# Mutations in a nanobody designed against glutathione S-transferase

The target was a bacterial glutathione S-transferase.

Target sequence: MAPASDTTLRIEDAVNDLCPWSGKPIVPEALTLYNGAVVGFCDAACRDKFARAVASFEDALRARRVANAGLHQ

Starting nanobody, numbered sequentially: QVQLVQSGGGLVQAGGSLRLSCAASVRSSSIAFMGWYRQAPGKQRELVADILINGDTDYADSGKGRFTISRDNAKNTVYLQMNRLKPEDTAVYYCHALALGGSVGVAWGQGTQVTVSS

Backbone model:
């Protein structure tokens, strides 16, 4: 387990003050990490929507990498 | 640095159809997500439909079966086809986009009024 771990995100580290979905202030219980940056949301539903979008994007990237690597396996 | 320009909308009689368009301008990121939200007077903004980079779509129950989201990747444009419109669909419709792959880029369109008269 990493001692400066991403599992304990701080609202003061967030790159945004307002929820990207609602425009409401972000809250400390609705944070996530993306690409080294803390991103905040107004509630868990908005954070989870962001997480879904990230997962879909990363799955697309992973599928592309697997296809490239697997051409000779 | 995502910029969104909406078009479409307006006044239509119940049972009619409208097509909303939203074009995204990006410089160095990929659009991971595009969708529409709507806000009626006195109500909270709610999801209408979205589409992910992999083509997966999601529809709110209120428009399911009547609304279709589609995406033209060559133009970075998303469309919402709204059929069998009801007075309850009256709202301001906002396009939304999320760019990933670098810094997080979030954008909202300017909003377009859709009014469905009985």
């Amino acid at each position: 387990m990493a001692p400066a771990s991403d599992t304990t995100l701080r609202i003061e580290d967030a790159v945004n003050d307002l929820c990207p979905w609602s425009g409401k202030p972000i809250v400390p219980e609705a944070l996530t990490l993306y690409n080294g940056a803390v991103v905040g949301f107004c509630d868990a539903a908005c954070r989870d929507k962001f997480a879904r979008a990230v997962a879909s994007f990363e799955d697309a990237l992973r599928a592309r990498r697997v296809a490239n690597a697997g051409l000779h396996q | 640095q995502v910029q969104l320009v909406q078009s479409g909308g307006g006044l239509v009689q119940a049972g009619g159809s409208l097509r909303l368009s939203c074009a995204a301008s990006v410089r160095s990121s990929s659009i991971a997500f595009m969708g529409w939200y709507r806000q009626a007077p006195g109500k909270q903004r709610e999801l209408v439909a979205d589409i992910l980079i992999n083509g997966d779509t999601d529809y709110a129950d209120s428009g399911k079966g009547r609304f279709t989201i589609s995406r033209d990747n060559a133009k970075n444009t998303v469309y919402l086809q709204m059929n069998r419109l009801k007075p309850e669909d009256t709202a301001v419709y906002y396009c939304h986009a999320l760019a990933l792959g670098g810094s997080v880029g979030v954008a909202w369109g300017q909003g377009t009024q859709v009014t469905v008269s009985s």

All structures and binding changes described here were computed, and none was measured.

## 1. Position 28

With alanine in place of Ser28, the binder was predicted to bind about as well as the starting design, which remained the baseline. Neither residue at this CDR1 position touched the target consistently, although binder Ser30 lost its packing against target Phe57.

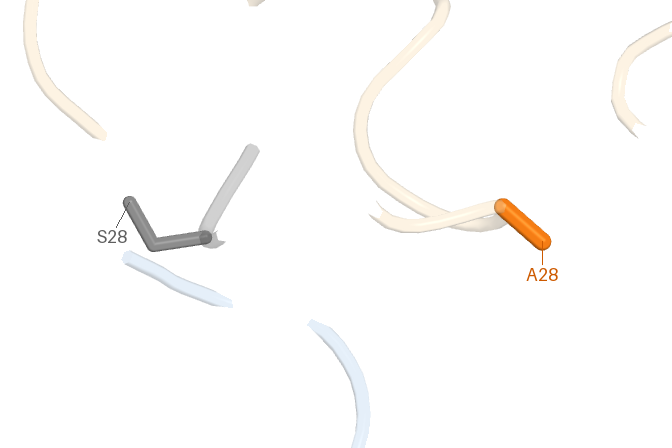
Alanine (orange) in place of Ser28 (gray), with no target residue (otherwise blue) near enough to draw. Throughout, dashed lines are the polar contacts of just the one model drawn; some don't hold up in repeat predictions, and the text doesn't count them.

## 2. Position 105

Histidine in place of Gly105 had no appreciable consequence for modelled binding. This CDR3 position made no lasting target contact with either residue, and glycine stayed.

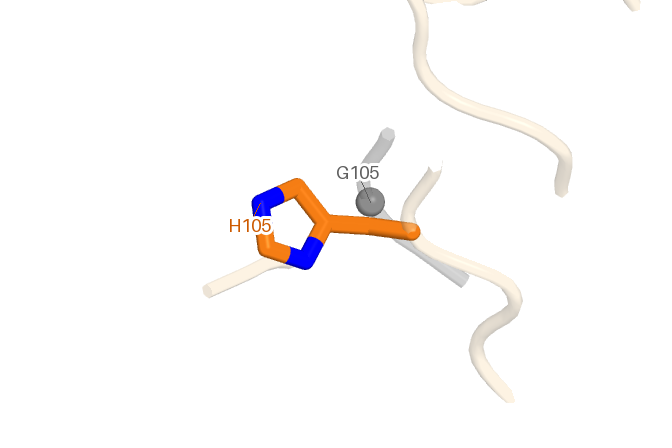
Histidine in place of Gly105, with no target residue within drawing range.

## 3. Positions 32, 33 and 106

As for proline, asparagine and alanine in place of Ala32, Phe33 and Val106, predicted binding stayed roughly level. The positions kept their respective target partners, Phe57, Trp21 and Pro20, and the proline also reached Ala53. Binder Gly101 and Gly102 lost their backbone hydrogen bonds to the target. The baseline was retained.

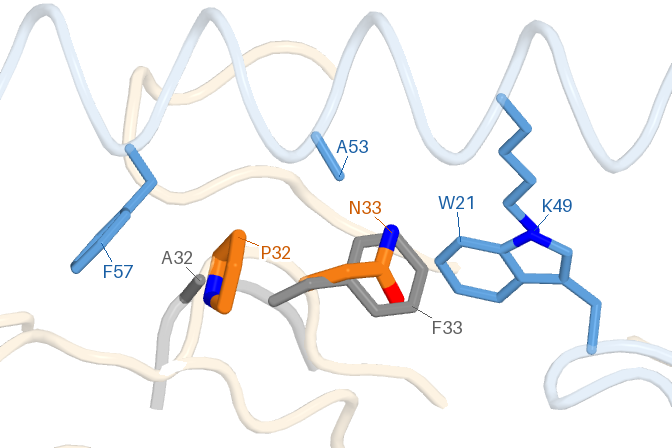
Proline and asparagine in place of Ala32 and Phe33, beside target Trp21, Lys49, Ala53 and Phe57.

## 4. Positions 52, 53 and 104

After receiving isoleucine in place of both Leu52 and Val104, and valine in place of Ile53, the binder was expected to bind much as before. Its Val53 additionally met target Ala60, and its Ile104 reached target Val39 and Phe50, while its Ser30 left target Phe57. These conservative mutations were not kept.

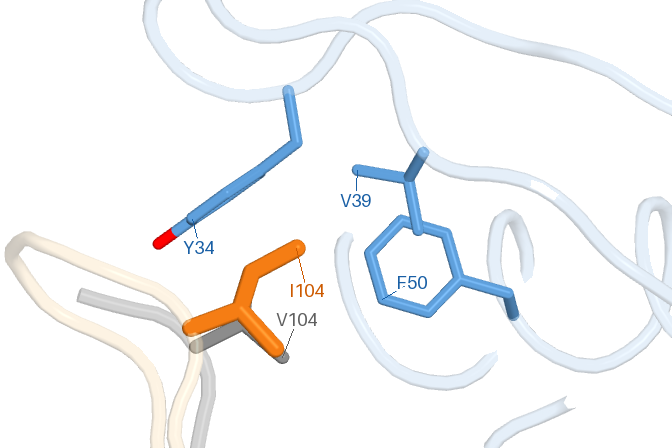
Isoleucine in place of Val104, with target Tyr34, Val39 and Phe50.

## 5. Position 100

Here proline in place of Leu100 lowered predicted binding and was discarded. The leucine had nestled among target Tyr34, Phe50, Val54 and Phe57. The candidate could not be placed reliably, but proline plausibly covered less of this hydrophobic patch and constrained the CDR3 backbone.

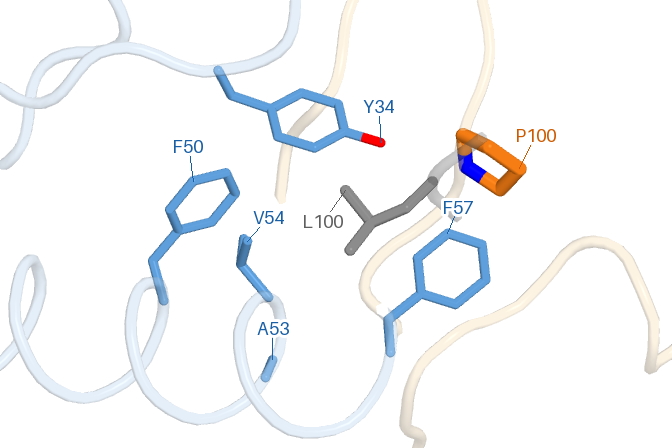
Proline in place of Leu100, overlaid on the baseline pose beside target Tyr34, Phe50, Val54 and Phe57.

## 6. Position 102

Giving the binder alanine in place of Gly102 improved modelled binding, and this candidate became the baseline. The glycine backbone had hydrogen-bonded to target Asn35; alanine only grazed that residue, and binder Gly101 bonded to it instead. The methyl group may have biased the loop's conformation.

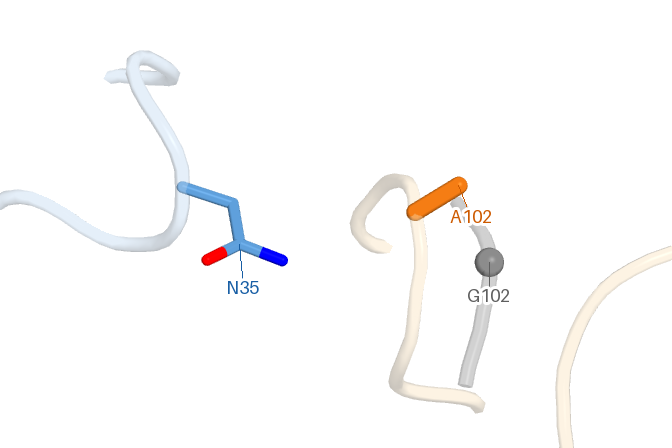
Alanine in place of Gly102, beside target Asn35.

## 7. Position 98

The candidate with tryptophan in place of Leu98 was predicted to bind more tightly and became the baseline. Leucine had touched target Trp21 and Phe50, whereas the indole spanned Val15, Asn16, Pro20, Val39 and Phe50. Binder Phe33 also gained target Phe50 and Ala53, suggesting a benefit from broader packing in this setting.

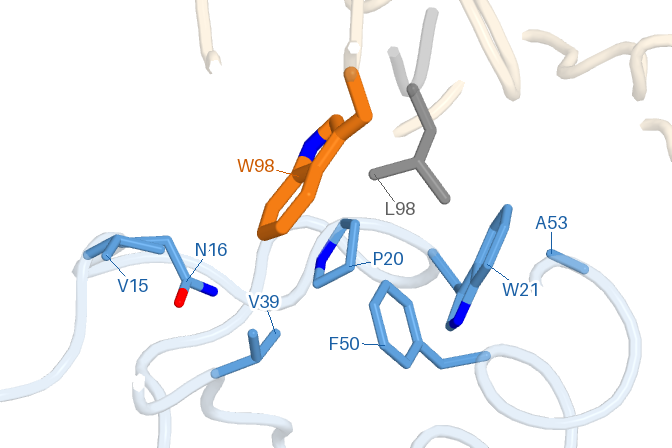
Tryptophan in place of Leu98, among target Val15, Asn16, Pro20, Trp21, Val39 and Phe50.

## 8. Position 33

The computed consequence of methionine in place of Phe33 was a large loss of binding, so the baseline stood. The aromatic ring had contacted target Pro20, Trp21, Phe50 and Ala53, of which methionine kept only Trp21. Binder Trp98 also lost target Val15, suggesting that the two binder rings had supported each other.

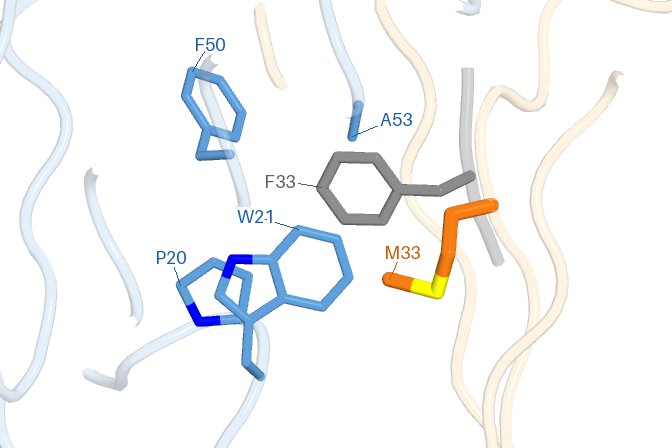
Methionine in place of Phe33, with target Pro20, Trp21, Phe50 and Ala53.

## 9. Position 102

When it came to restoring glycine in place of Ala102, predicted binding worsened, and alanine stayed. Both residues hydrogen-bonded through the backbone to target Asn35. With glycine, however, binder Gly101 lost its own bond to that residue and binder Leu100 lost target Val54, consistent with a looser loop in this baseline.

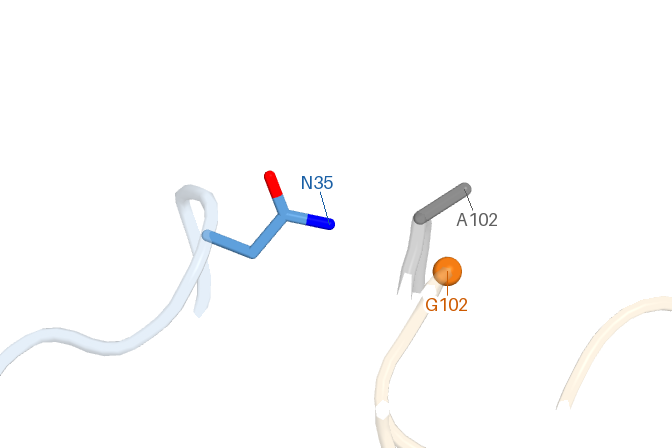
Glycine in place of Ala102, beside target Asn35.

## 10. Positions 33, 56 and 98

After receiving methionine, serine and leucine in place of Phe33, Asp56 and Trp98, the binder was expected to bind far more tightly. All three mutations entered the baseline.

The pose shifted, leaving binder Met33 against target Trp21, Lys49 and Ala53, and binder Leu98 against target Trp21 and Phe50. In the binder's framework, Tyr37 exchanged a hydrogen bond to the target's Pro20 backbone for one to its Lys49 and settled against its Trp21, which binder Leu47 and Asp50 no longer touched.

Methionine had been unfavorable alongside Trp98, so the smaller leucine may have allowed a different fit. Position 56 had no persistent contact before or after, but removing its charge could also have mattered. No single mutation could be credited.

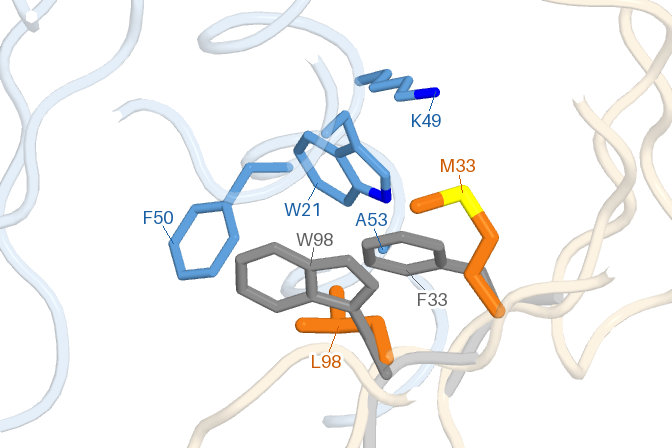
Methionine and leucine in place of Phe33 and Trp98, with target Trp21, Lys49, Phe50 and Ala53.

## 11. Position 101

Here tryptophan in place of Gly101 reduced computed binding and was not kept. The glycine backbone had hydrogen-bonded to target Tyr34, whereas tryptophan merely brushed Tyr34 and Asn35. The bond may have required a backbone shape that glycine adopted more readily.

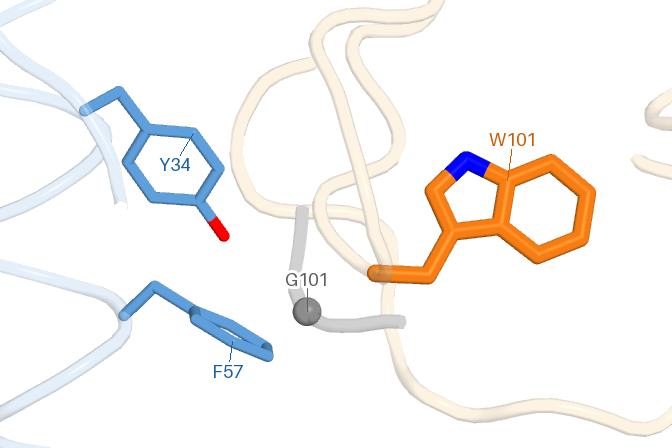
Tryptophan in place of Gly101, with target Tyr34 and Phe57.

## 12. Positions 30, 102 and 104

Giving the binder asparagine, glycine and methionine in place of Ser30, Ala102 and Val104 produced little change in predicted binding, and the baseline stood. Asparagine rested against target Phe57, glycine formed backbone hydrogen bonds to target Tyr34 and Asn35, and methionine added target Pro20 and Phe50. Either alanine mattered less in the shifted pose, or the other mutations offset its removal.

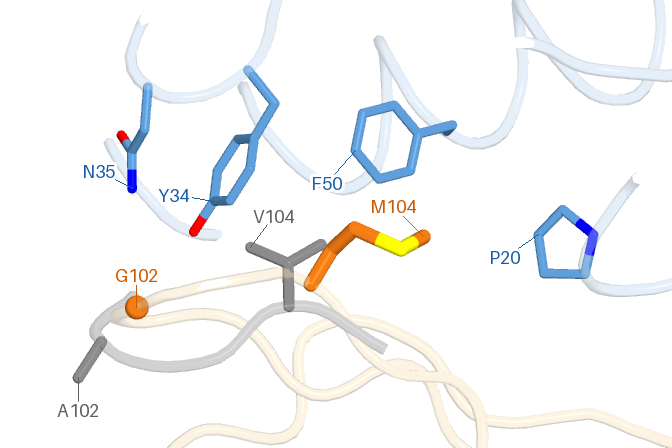
Glycine and methionine in place of Ala102 and Val104, with target Pro20, Tyr34, Asn35 and Phe50.

## 13. Positions 50, 52 and 53

The candidate with alanine, arginine and leucine in place of Asp50, Leu52 and Ile53 was predicted to bind far less tightly and was discarded. Alanine removed the salt bridge to target Lys49. Binder Leu52 had lain against target Arg52, Ala53 and Ser56, but arginine only skimmed Ser56, perhaps repelled by the target's own arginine. In a shifted pose, binder Leu53 reached target Arg64, while binder Met33 lost target Lys49 and Ala53. The individual effects were not separable.

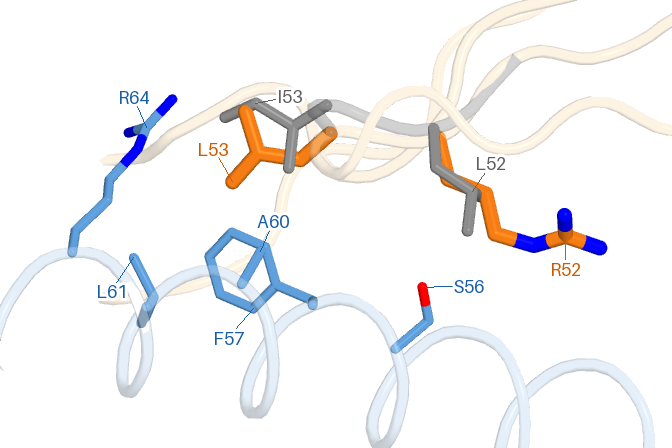
Arginine and leucine in place of Leu52 and Ile53, with target Ser56, Phe57, Ala60 and Arg64.

## 14. Positions 52, 58 and 98

The modelled consequence of isoleucine, glutamate and glycine in place of Leu52, Asp58 and Leu98 was a large loss of binding, leaving the baseline in place. No dependable structure emerged. Isoleucine at 52 had been tolerated in candidate 4, and binder Asp58 had only grazed target Arg52, so removing the leucine that covered target Trp21 and Phe50 seemed the likeliest cause.

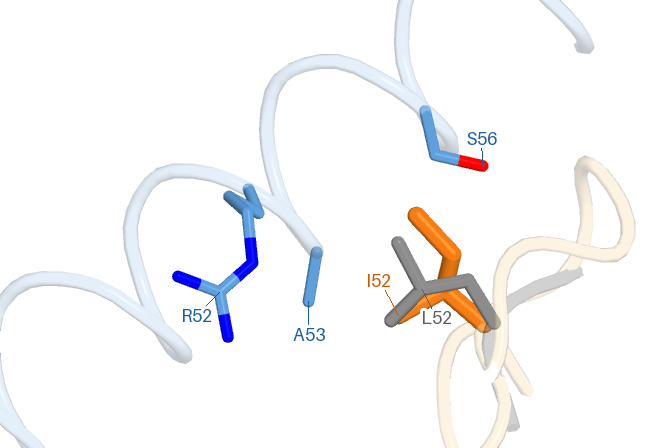
Isoleucine in place of Leu52, overlaid on the baseline pose beside target Arg52, Ala53 and Ser56.

## 15. Positions 50, 53 and 101

As for glutamate, proline and serine in place of Asp50, Ile53 and Gly101, predicted binding fell sharply, and none was kept. The original residues had respectively supplied the salt bridge to target Lys49, packing against target Ser56, Phe57 and Ala60, and a backbone bond to target Tyr34. The candidate's pose was too uncertain to show which had suffered.

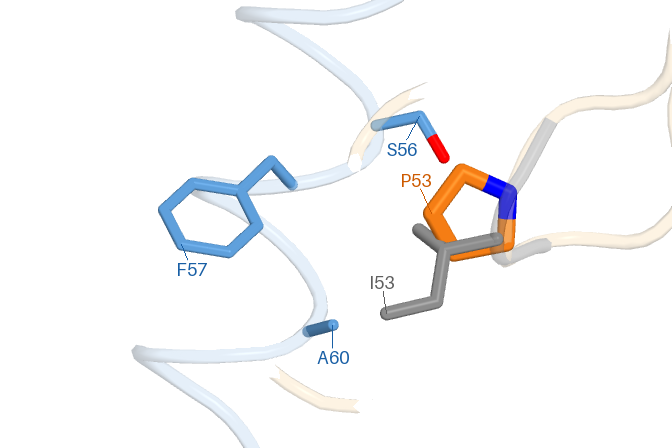
Proline in place of Ile53, overlaid on the baseline pose beside target Ser56, Phe57 and Ala60.

## 16. Position 104

After receiving methionine in place of Val104, the binder was expected to bind about as before. The longer side chain kept target Tyr34 and added Val39 and Phe50, but these contacts brought no evident benefit, and valine stayed.

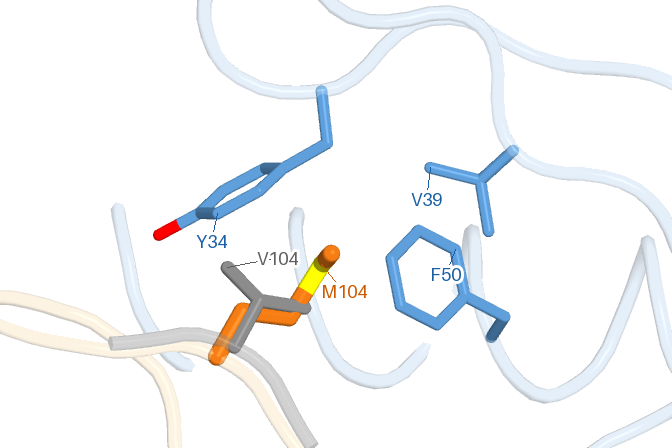
Methionine in place of Val104, with target Tyr34, Val39 and Phe50.

## 17. Position 30

Here asparagine in place of Ser30 kept computed binding roughly steady. It lay against target Phe57, which serine had scarcely reached, and binder Ala102 gained a backbone hydrogen bond to target Asn35. The baseline nevertheless remained.

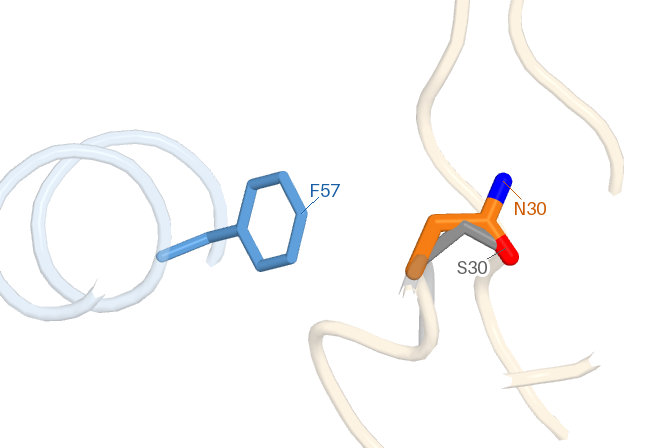
Asparagine in place of Ser30, beside target Phe57.

## 18. Position 30

Giving the binder glutamine in place of Ser30 left predicted binding essentially unchanged. Like serine, the longer amide made only glancing contact with target Phe57, and it was not adopted.

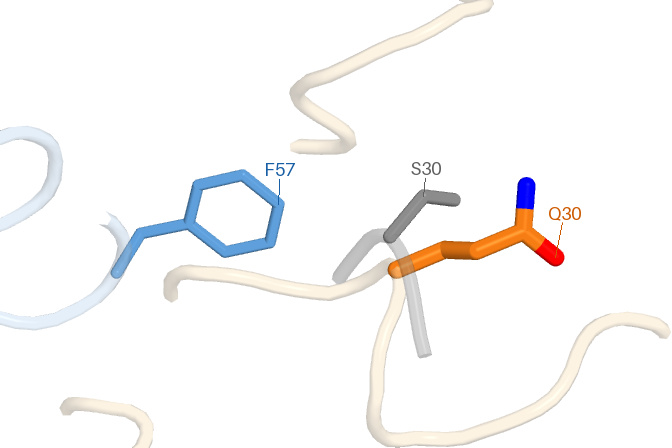
Glutamine in place of Ser30, beside target Phe57.

## What the predictions favored

Candidate 10 was the best design, with a confidently modelled interface and far better predicted binding than the start. It carried methionine in place of Phe33, serine in place of Asp56 and alanine in place of Gly102.

Final sequence: QVQLVQSGGGLVQAGGSLRLSCAASVRSSSIAMMGWYRQAPGKQRELVADILINGSTDYADSGKGRFTISRDNAKNTVYLQMNRLKPEDTAVYYCHALALGASVGVAWGQGTQVTVSS

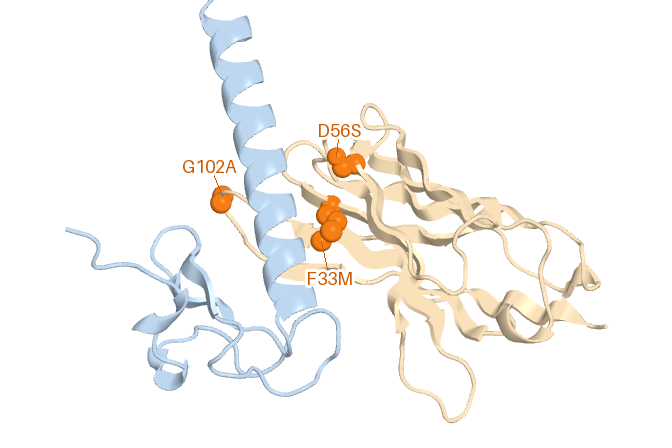
The final complex, with the target pale blue, the binder pale orange, and binder Met33, Ser56 and Ala102 as orange spheres.

The predictions favored hydrophobic side chains against the target's aromatic residues: binder Leu100 among target Tyr34, Phe50 and Phe57, and binder Met33 and Leu98 around target Trp21. Binder positions 33 and 98 appeared best chosen together, since tryptophan at 98 helped beside phenylalanine, while methionine at 33 did well with Leu98 and Ser56.

In CDR2, the favored arrangement paired Asp50 with target Lys49 and laid aliphatic residues at 52 and 53 along the target helix. In CDR3, it kept Gly101 for a backbone bond to target Tyr34, followed by alanine, whose advantage was clear only before the pose shifted.

The predictions disfavored proline at binder position 100, tryptophan at 101, and combinations that stripped the side chain from 98 or altered Asp50 together with its CDR2 neighbors. Additional contacts from positions 30 and 104 brought no clear predicted gain.